The target was a NusB/RsmB/TIM44 domain-containing protein from Rhodospirillales.

Target sequence: MPSNDGCSPAFLFTKTMSGSKFNRKASSSGRLAAVLALYEIDLVGADVDEVLLSYKDRRWKAFQTELTQTLIEEEEEDVSLPLPDRSVLPLIVRGVLAERDNLDEILQPCLCGEDRRVESFQELVRAVLRAAAYEIIHRKSVPFGTISGDYVAIANAFFNDNQPGVVNAVLSALGRKERPPTLNKNFSNIRDN

Starting minibinder sequence: MRKKLLKLFLILVEILSAHVKTEKQEKLLDKFKDNFPKKENEEEYIPALEEMMKFAKELRKSK

In silico complex, binder last:
């Protein structure tokens, strides 16, 4: 089974991969806050409970002007991002930290190149990958497109280079593995008829 | 690109200011804030951010 399909440049041409706008929902803010919290924890060894507490008010207010302008585009009217969803933020952060080694193991075959490891990514990018992987694997009730769209938009907010495309390719490969199409089951049954 | 690097700088400053504990660390953070490239020197943003991230890793080791 070749493992290179997710790294093809052809996957980087879609209009939806570039210029995706960040959704102005509390759950989307929760994903962004979770990425930033995981980044802080990874970068400086921050205490989980203290970081999560800071995002109830002070930290989010400190970031809000900058995050809004980065994610909503400059040409839109005065629209601030809502507060992070109170359940989504801690769910993702605690889930990732409890399962980090397992998430990295599951992400490994989705990475481009056989020598690539999750630890070799810049800390913010690997926070995106780990948070997205957690949701794709464990939050099956949330559509794949909703999860992947938010995390690709987060990557686009901070990087112009190839990182958002890499994130999109990795998450697409993971989605194919963890969320096989429902039609695959029905297609098999239809064939027998 | 340059707006995104400034946003990352501001996020790093907020993170670091919550985690510096000693006077030496506070003075080093102040130097990063004072020496961050002006708008006309934006090509220097990446090296400056890399130095801030090295400082962050030193803070991590001291925990």
């Amino acid at each position: 089974m070749p493992s290179n399909d997710g790294c093809s440049p052809a996957f980087l041409f879609t209009k939806t991969m570039s210029g995706s706008k960040f959704n102005r929902k509390a759950s989307s803010s929760g994903r962004l806050a979770a990425v930033l919290a995981l980044y802080e924890i990874d970068l400086v060894g921050a205490d989980v409970d203290e970081v999560l507490l800071s995002y109830k008010d002070r930290r989010w207010k400190a970031f809000q002007t900058e995050l809004t302008q980065t994610l909503i585009e400059e040409e839109e009217e005065d629209v601030s991002l809502p507060l992070p969803d109170r359940s989504v933020l801690p769910l993702i952060v605690r889930g990732v930290l409890a399962e980090r080694d397992n998430l990295d193991e599951i992400l490994q075959p989705c990475l481009c190149g056989e020598d690539r490891r999750v630890e070799s990514f810049q800390e913010l990018v690997r926070a995106v990958l780990r948070a997205a992987a957690y949701e794709i694997i464990h939050r099956k009730s949330v559509p794949f497109g909703t999860i992947s769209g938010d995390y690709v938009a987060i990557a686009n907010a901070f990087f112009n280079d190839n990182q958002p495309g890499v994130v999109n390719a990795v998450l697409s490969a993971l989605g194919r593995k963890e969320r096989p199409p429902t039609l695959n089951k029905n297609f098999s049954n239809i064939r027998d008829n | 690109m340059r707006k995104k690097l400034l946003k990352l700088f501001l996020i790093l400053v907020e993170i670091l200011s919550a985690h510096v504990k000693t006077e030496k660390q506070e003075k080093l953070l102040d130097k990063f804030k004072d020496n961050f490239p002006k708008k006309e020197n934006e090509e220097e943003y990446i090296p400056a951010l890399e130095e801030m991230m090295k400082f962050a890793k030193e803070l991590r080791k001291s925990k």

All structures were generated by a model, and the effects on binding were predicted from them rather than measured.

The first design combined A18G and R60K, and predicted affinity was essentially unchanged, so neither was kept. In the binder's first helix, Ala18 had only grazed the target's Arg59, and glycine made no steady contact. In its third helix, Lys60 preserved the arginine's hydrogen bond to the backbone of target Asp42 and its contact with Val44, suggesting that either long, basic side chain could serve.

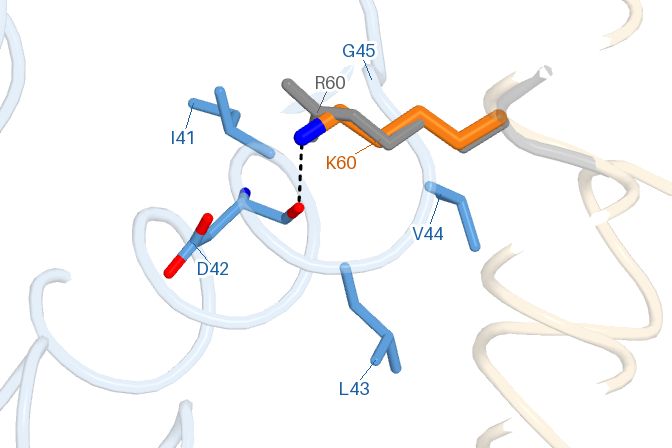
R60K beside target residues Ile41 to Gly45, with the old side chain in gray, the new one in orange and the target in blue. Throughout, dashed lines are the polar contacts of just the one model drawn; only those that persist from model to model count as bonds in the text.

E14L with K57R was predicted to stabilize the complex and became the best design so far. Leu14 gave up the glutamate's salt bridge to target Arg59 but lay against Arg59, Ala62 and Phe63, a patch whose nonpolar surface plausibly suits leucine. Arg57 kept the salt bridge to target Glu123 and also reached Leu43. Either mutation could have supplied the gain.

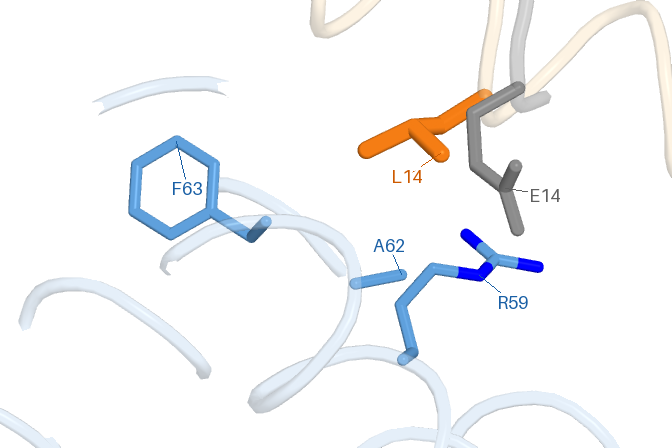
E14L with target Arg59, Ala62 and Phe63.

L8K, made on this new background, left the prediction about level and was dropped. Leu8, in the first helix, had only brushed target Leu124 and Phe158. Lysine rested against Phe158 and Phe159, but the closer contact brought no clear benefit.

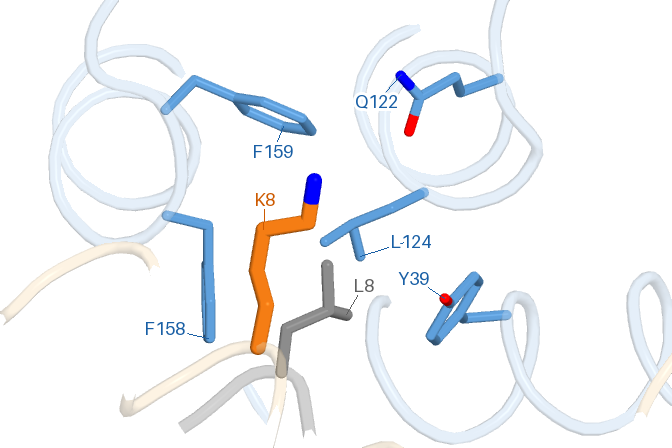
L8K near target Tyr39, Leu124, Phe158 and Phe159.

R60V was strongly disfavored by the calculation. Arg60 had hydrogen-bonded to the backbone of target Asp42 while lying across Leu43, Val44 and Gly45. Valine, short and without a side-chain donor, retained only Val44, and the binder shifted its pose. This single mutation suggested that Arg60 helped hold the third helix in place.

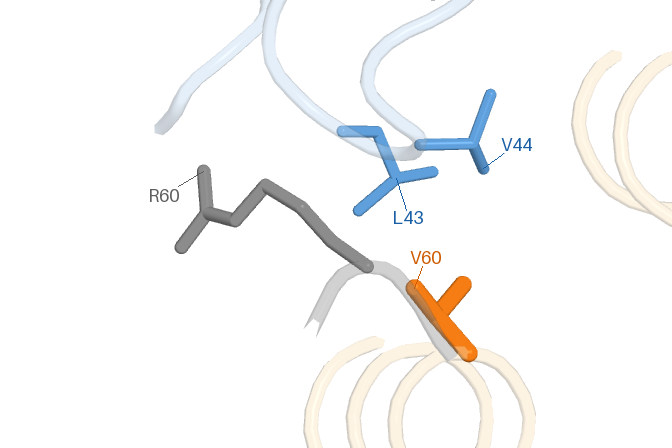
R60V near target Leu43 and Val44, with the old binder laid onto the new pose.

With M1E, A56P and R60N together, predicted affinity fell sharply. The model could not place the binder reliably, so new contacts could not be read. The replaced residues had touched target Asn160, Leu43 and the Asp42 to Gly45 stretch, respectively. Proline may have disrupted the third helix, and asparagine may have been too short to replace Arg60.

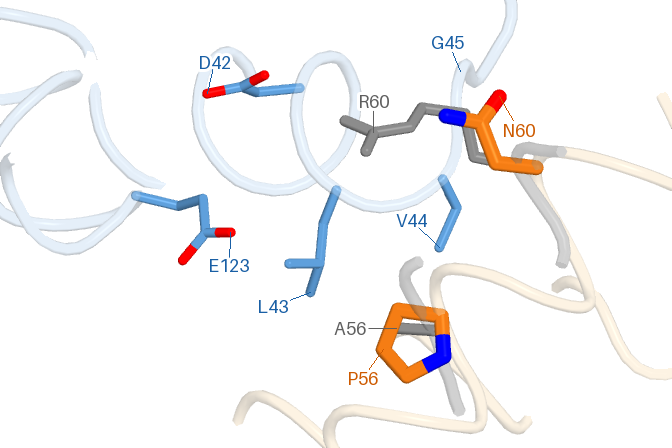
R60N and A56P with target Asp42 to Gly45 and Glu123.

The combination of K3R, I11S and M53L was predicted to destabilize the complex. Arg3 exchanged a salt bridge with target Glu76 for pairings with Glu74 and Glu75, and lost contact with Leu71. Ile11 had nestled among target Leu36, Tyr39, Phe63 and Phe158, a hydrophobic cluster that the small, polar serine hardly reached. Position 53 traded target Gln122 for Leu43. The loss could not be assigned to any one mutation.

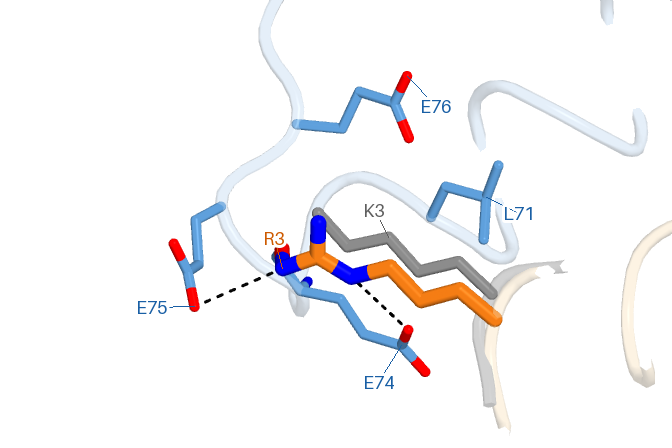
K3R with target Leu71, Glu74, Glu75 and Glu76.

K7W lowered predicted affinity relative to the best design so far. Tryptophan touched the same target residues as lysine, Leu67 and Phe158, while the binder's nearby Lys4 lost its packing against Asn156. The bulky ring may have unsettled this end of the first helix, though the contacts offered little explanation.

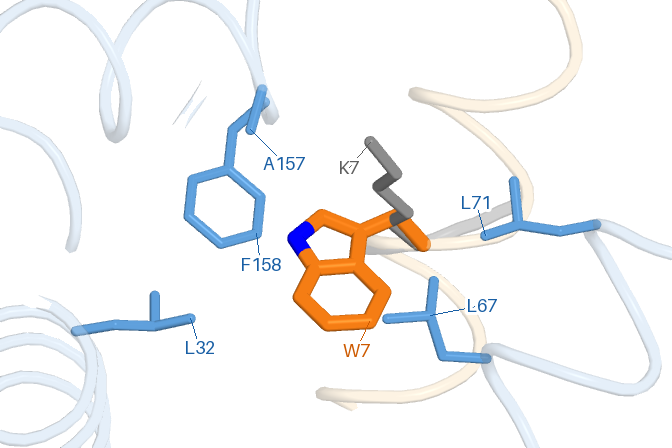
K7W near target Leu67, Leu71, Ala157 and Phe158.

Pairing I11A with A56G made little difference to the calculation, and neither was retained. Ala11 largely withdrew from the target's hydrophobic cluster, and Gly56 only skimmed Leu43, which alanine had rested against. The contacts did not explain this tolerance, but it cautioned against blaming the earlier serine design's loss on side-chain size alone.

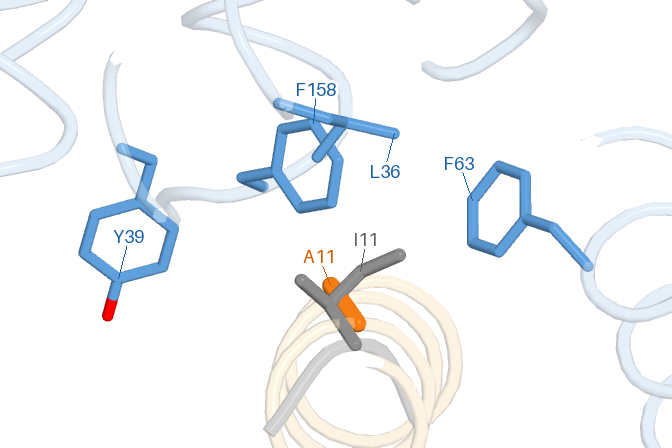
I11A with target Leu36, Tyr39, Phe63 and Phe158.

L8W and A56L together were predicted to destabilize the complex severely. Trp8 reached target Tyr39, Gln122, Leu124, Phe158 and Phe159 and hydrogen-bonded to the Phe158 backbone, while Leu56 touched Val44 as well as Leu43. However, the binder's Met1 lost its hold on target Asn160, and Lys4 its packing against Asn156. One or both larger side chains may have crowded the interface.

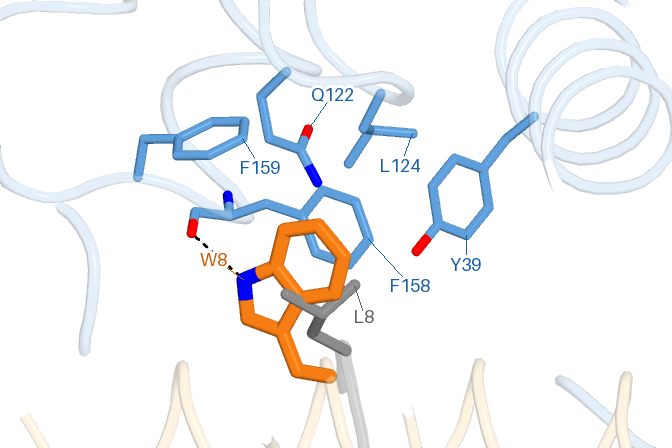
L8W among target Tyr39, Gln122, Leu124, Phe158 and Phe159.

Predicted affinity also dropped steeply for A56Q with K63M. Gln56 added a hydrogen bond to target Tyr39, and Met63, at the binder's C terminus, settled against Val44 where lysine had just brushed Gly45. The pose shifted, however, and the binder's Met1 and Lys4 lost hydrogen bonds to Asn160 and the Phe159 backbone, respectively. Like the preceding design, this hinted at limited room around position 56.

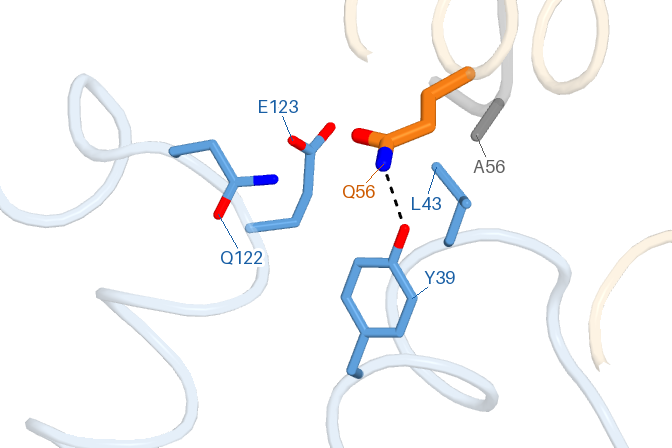
A56Q near target Tyr39, Leu43, Gln122 and Glu123, with the old binder laid onto the new pose.

L8Q was favored by the calculation and joined E14L and K57R in the best design so far. Where leucine had made only glancing contact, glutamine lay against target Phe158 and Phe159 and hydrogen-bonded to the Phe158 backbone. Lysine had touched the same residues without that bond, and tryptophan had made it in a bulkier, disfavored design. The likely advantage was therefore a hydrogen bond from a modestly sized side chain.

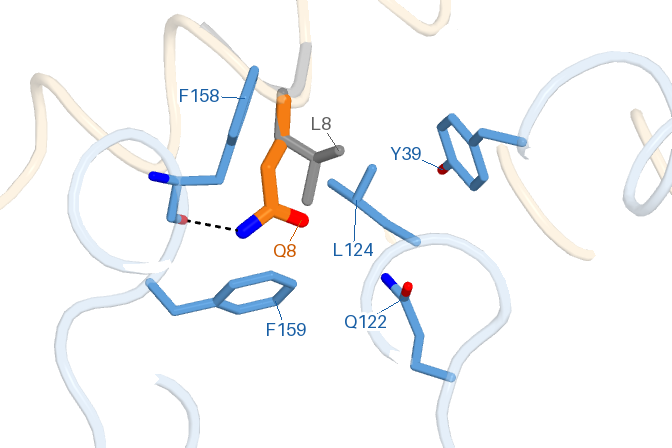
L8Q near target Tyr39, Leu124, Phe158 and Phe159.

L10V with R57Q had no appreciable effect on predicted affinity and was set aside. Val10 kept the leucine's contacts with target Glu66 and Leu67 and added Thr70. Gln57 replaced the salt bridge to target Glu123 with a hydrogen bond, suggesting that a neutral polar partner could suffice there.

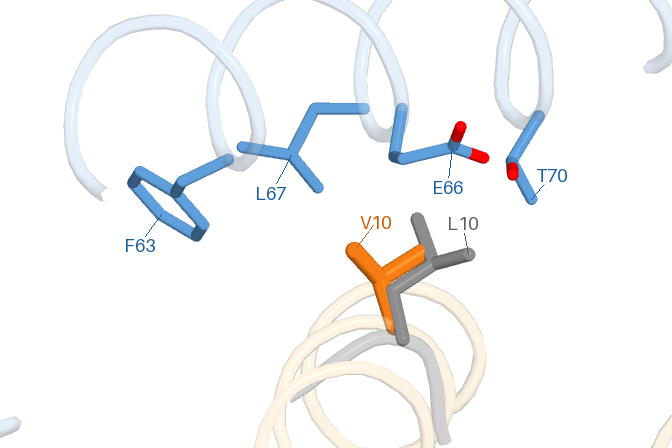
L10V with target Phe63, Glu66, Leu67 and Thr70.

K3L, A18D and A56G together raised predicted affinity, and all were carried forward. Leu3 gave up the salt bridge to target Glu76 but lay along Leu71, Glu74 and Glu76. Asp18 formed salt bridges with target Arg58 and Arg59, which alanine could not do, although it also sat near the like-charged Glu40. Gly56 again loosened contact with target Leu43, which the binder's Met53 now touched. The new charge pairing was a plausible source of the gain, but no design isolated it.

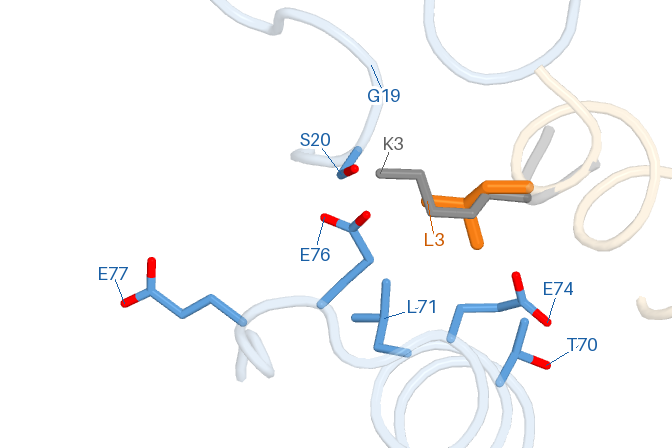
K3L near target Thr70, Leu71, Glu74 and Glu76.

The calculation strongly disfavored I11P, R60K and K63R together. Lys60 and Arg63 preserved the hydrogen bonds to the backbones of target Asp42 and Val44, respectively. Pro11 lost target Phe63, and the binder's Met1, Leu3 and Lys4 also lost interactions. Since R60K had been tolerated earlier, distortion of the first helix by proline was the likeliest cause.

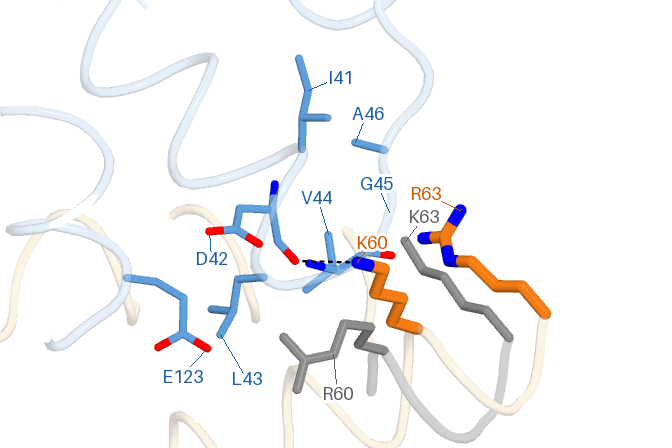
R60K and K63R with target Ile41 to Ala46 and Glu123.

L5I, I15Q and R60M produced a large fall in predicted affinity. Position 5 remained at the fringe, near target Asn160. Ile15 had rested against target Tyr39, Glu40 and Val44, whereas glutamine left Tyr39 and Val44 and hydrogen-bonded to Tyr55 and the Leu36 backbone. Met60 covered the same surface as arginine but could not donate the bond to Asp42. Both the lost packing and the lost bond may have contributed.

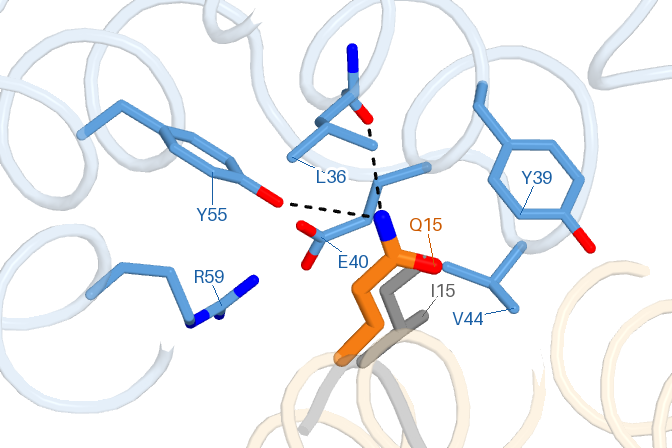
I15Q near target Leu36, Tyr39, Glu40, Val44 and Tyr55.

The best design overall carried K3L, L8Q, E14L, A18D, A56G and K57R. It was predicted to bind far better than the starting design, with a confidently modelled interface.

Final sequence: MRLKLLKQFLILVLILSDHVKTEKQEKLLDKFKDNFPKKENEEEYIPALEEMMKFGRELRKSK

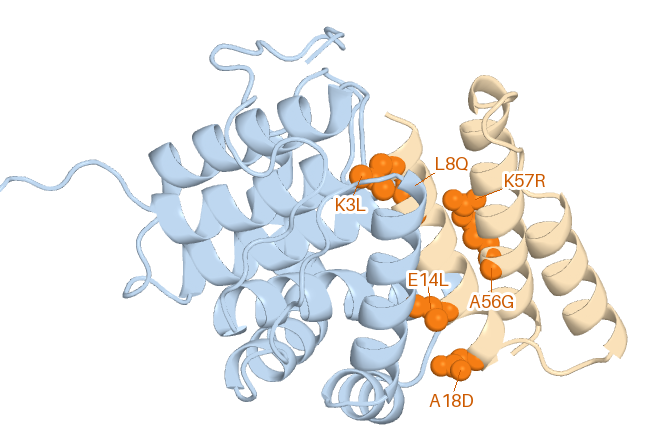
The final complex, with the target in pale blue, the binder in pale orange and side chains differing from the start as orange spheres.

Against this target, the predictions favored an intact first helix with nonpolar side chains at binder positions 11, 14 and 15, covering target Leu36, Tyr39, Val44 and Phe63, although alanine at 11 was tolerated in one combination. Near the N terminus, they favored Gln8 bonding to the target's Phe158 backbone, with Met1, Lys4 and Lys7 engaging Asn156 to Asn160. The binder's Asp18 opposite Arg58 and Arg59, and its Leu3 beside Leu71, were favored as part of a group. In the third helix, the calculations preferred a long, basic side chain at 60 to reach the target's Asp42 backbone, and accepted a polar or basic one at 57 facing Glu123 and alanine or glycine at 56.

The clearest predicted liabilities were valine at binder position 60 and tryptophan at 7. Helical prolines, larger residues at 56, tryptophan at 8, serine at 11 and glutamine at 15 appeared only in disfavored combinations, so the case against each was less direct. Added contacts did not help the prediction in designs that lost their hold around the target's Asn156 to Asn160 segment.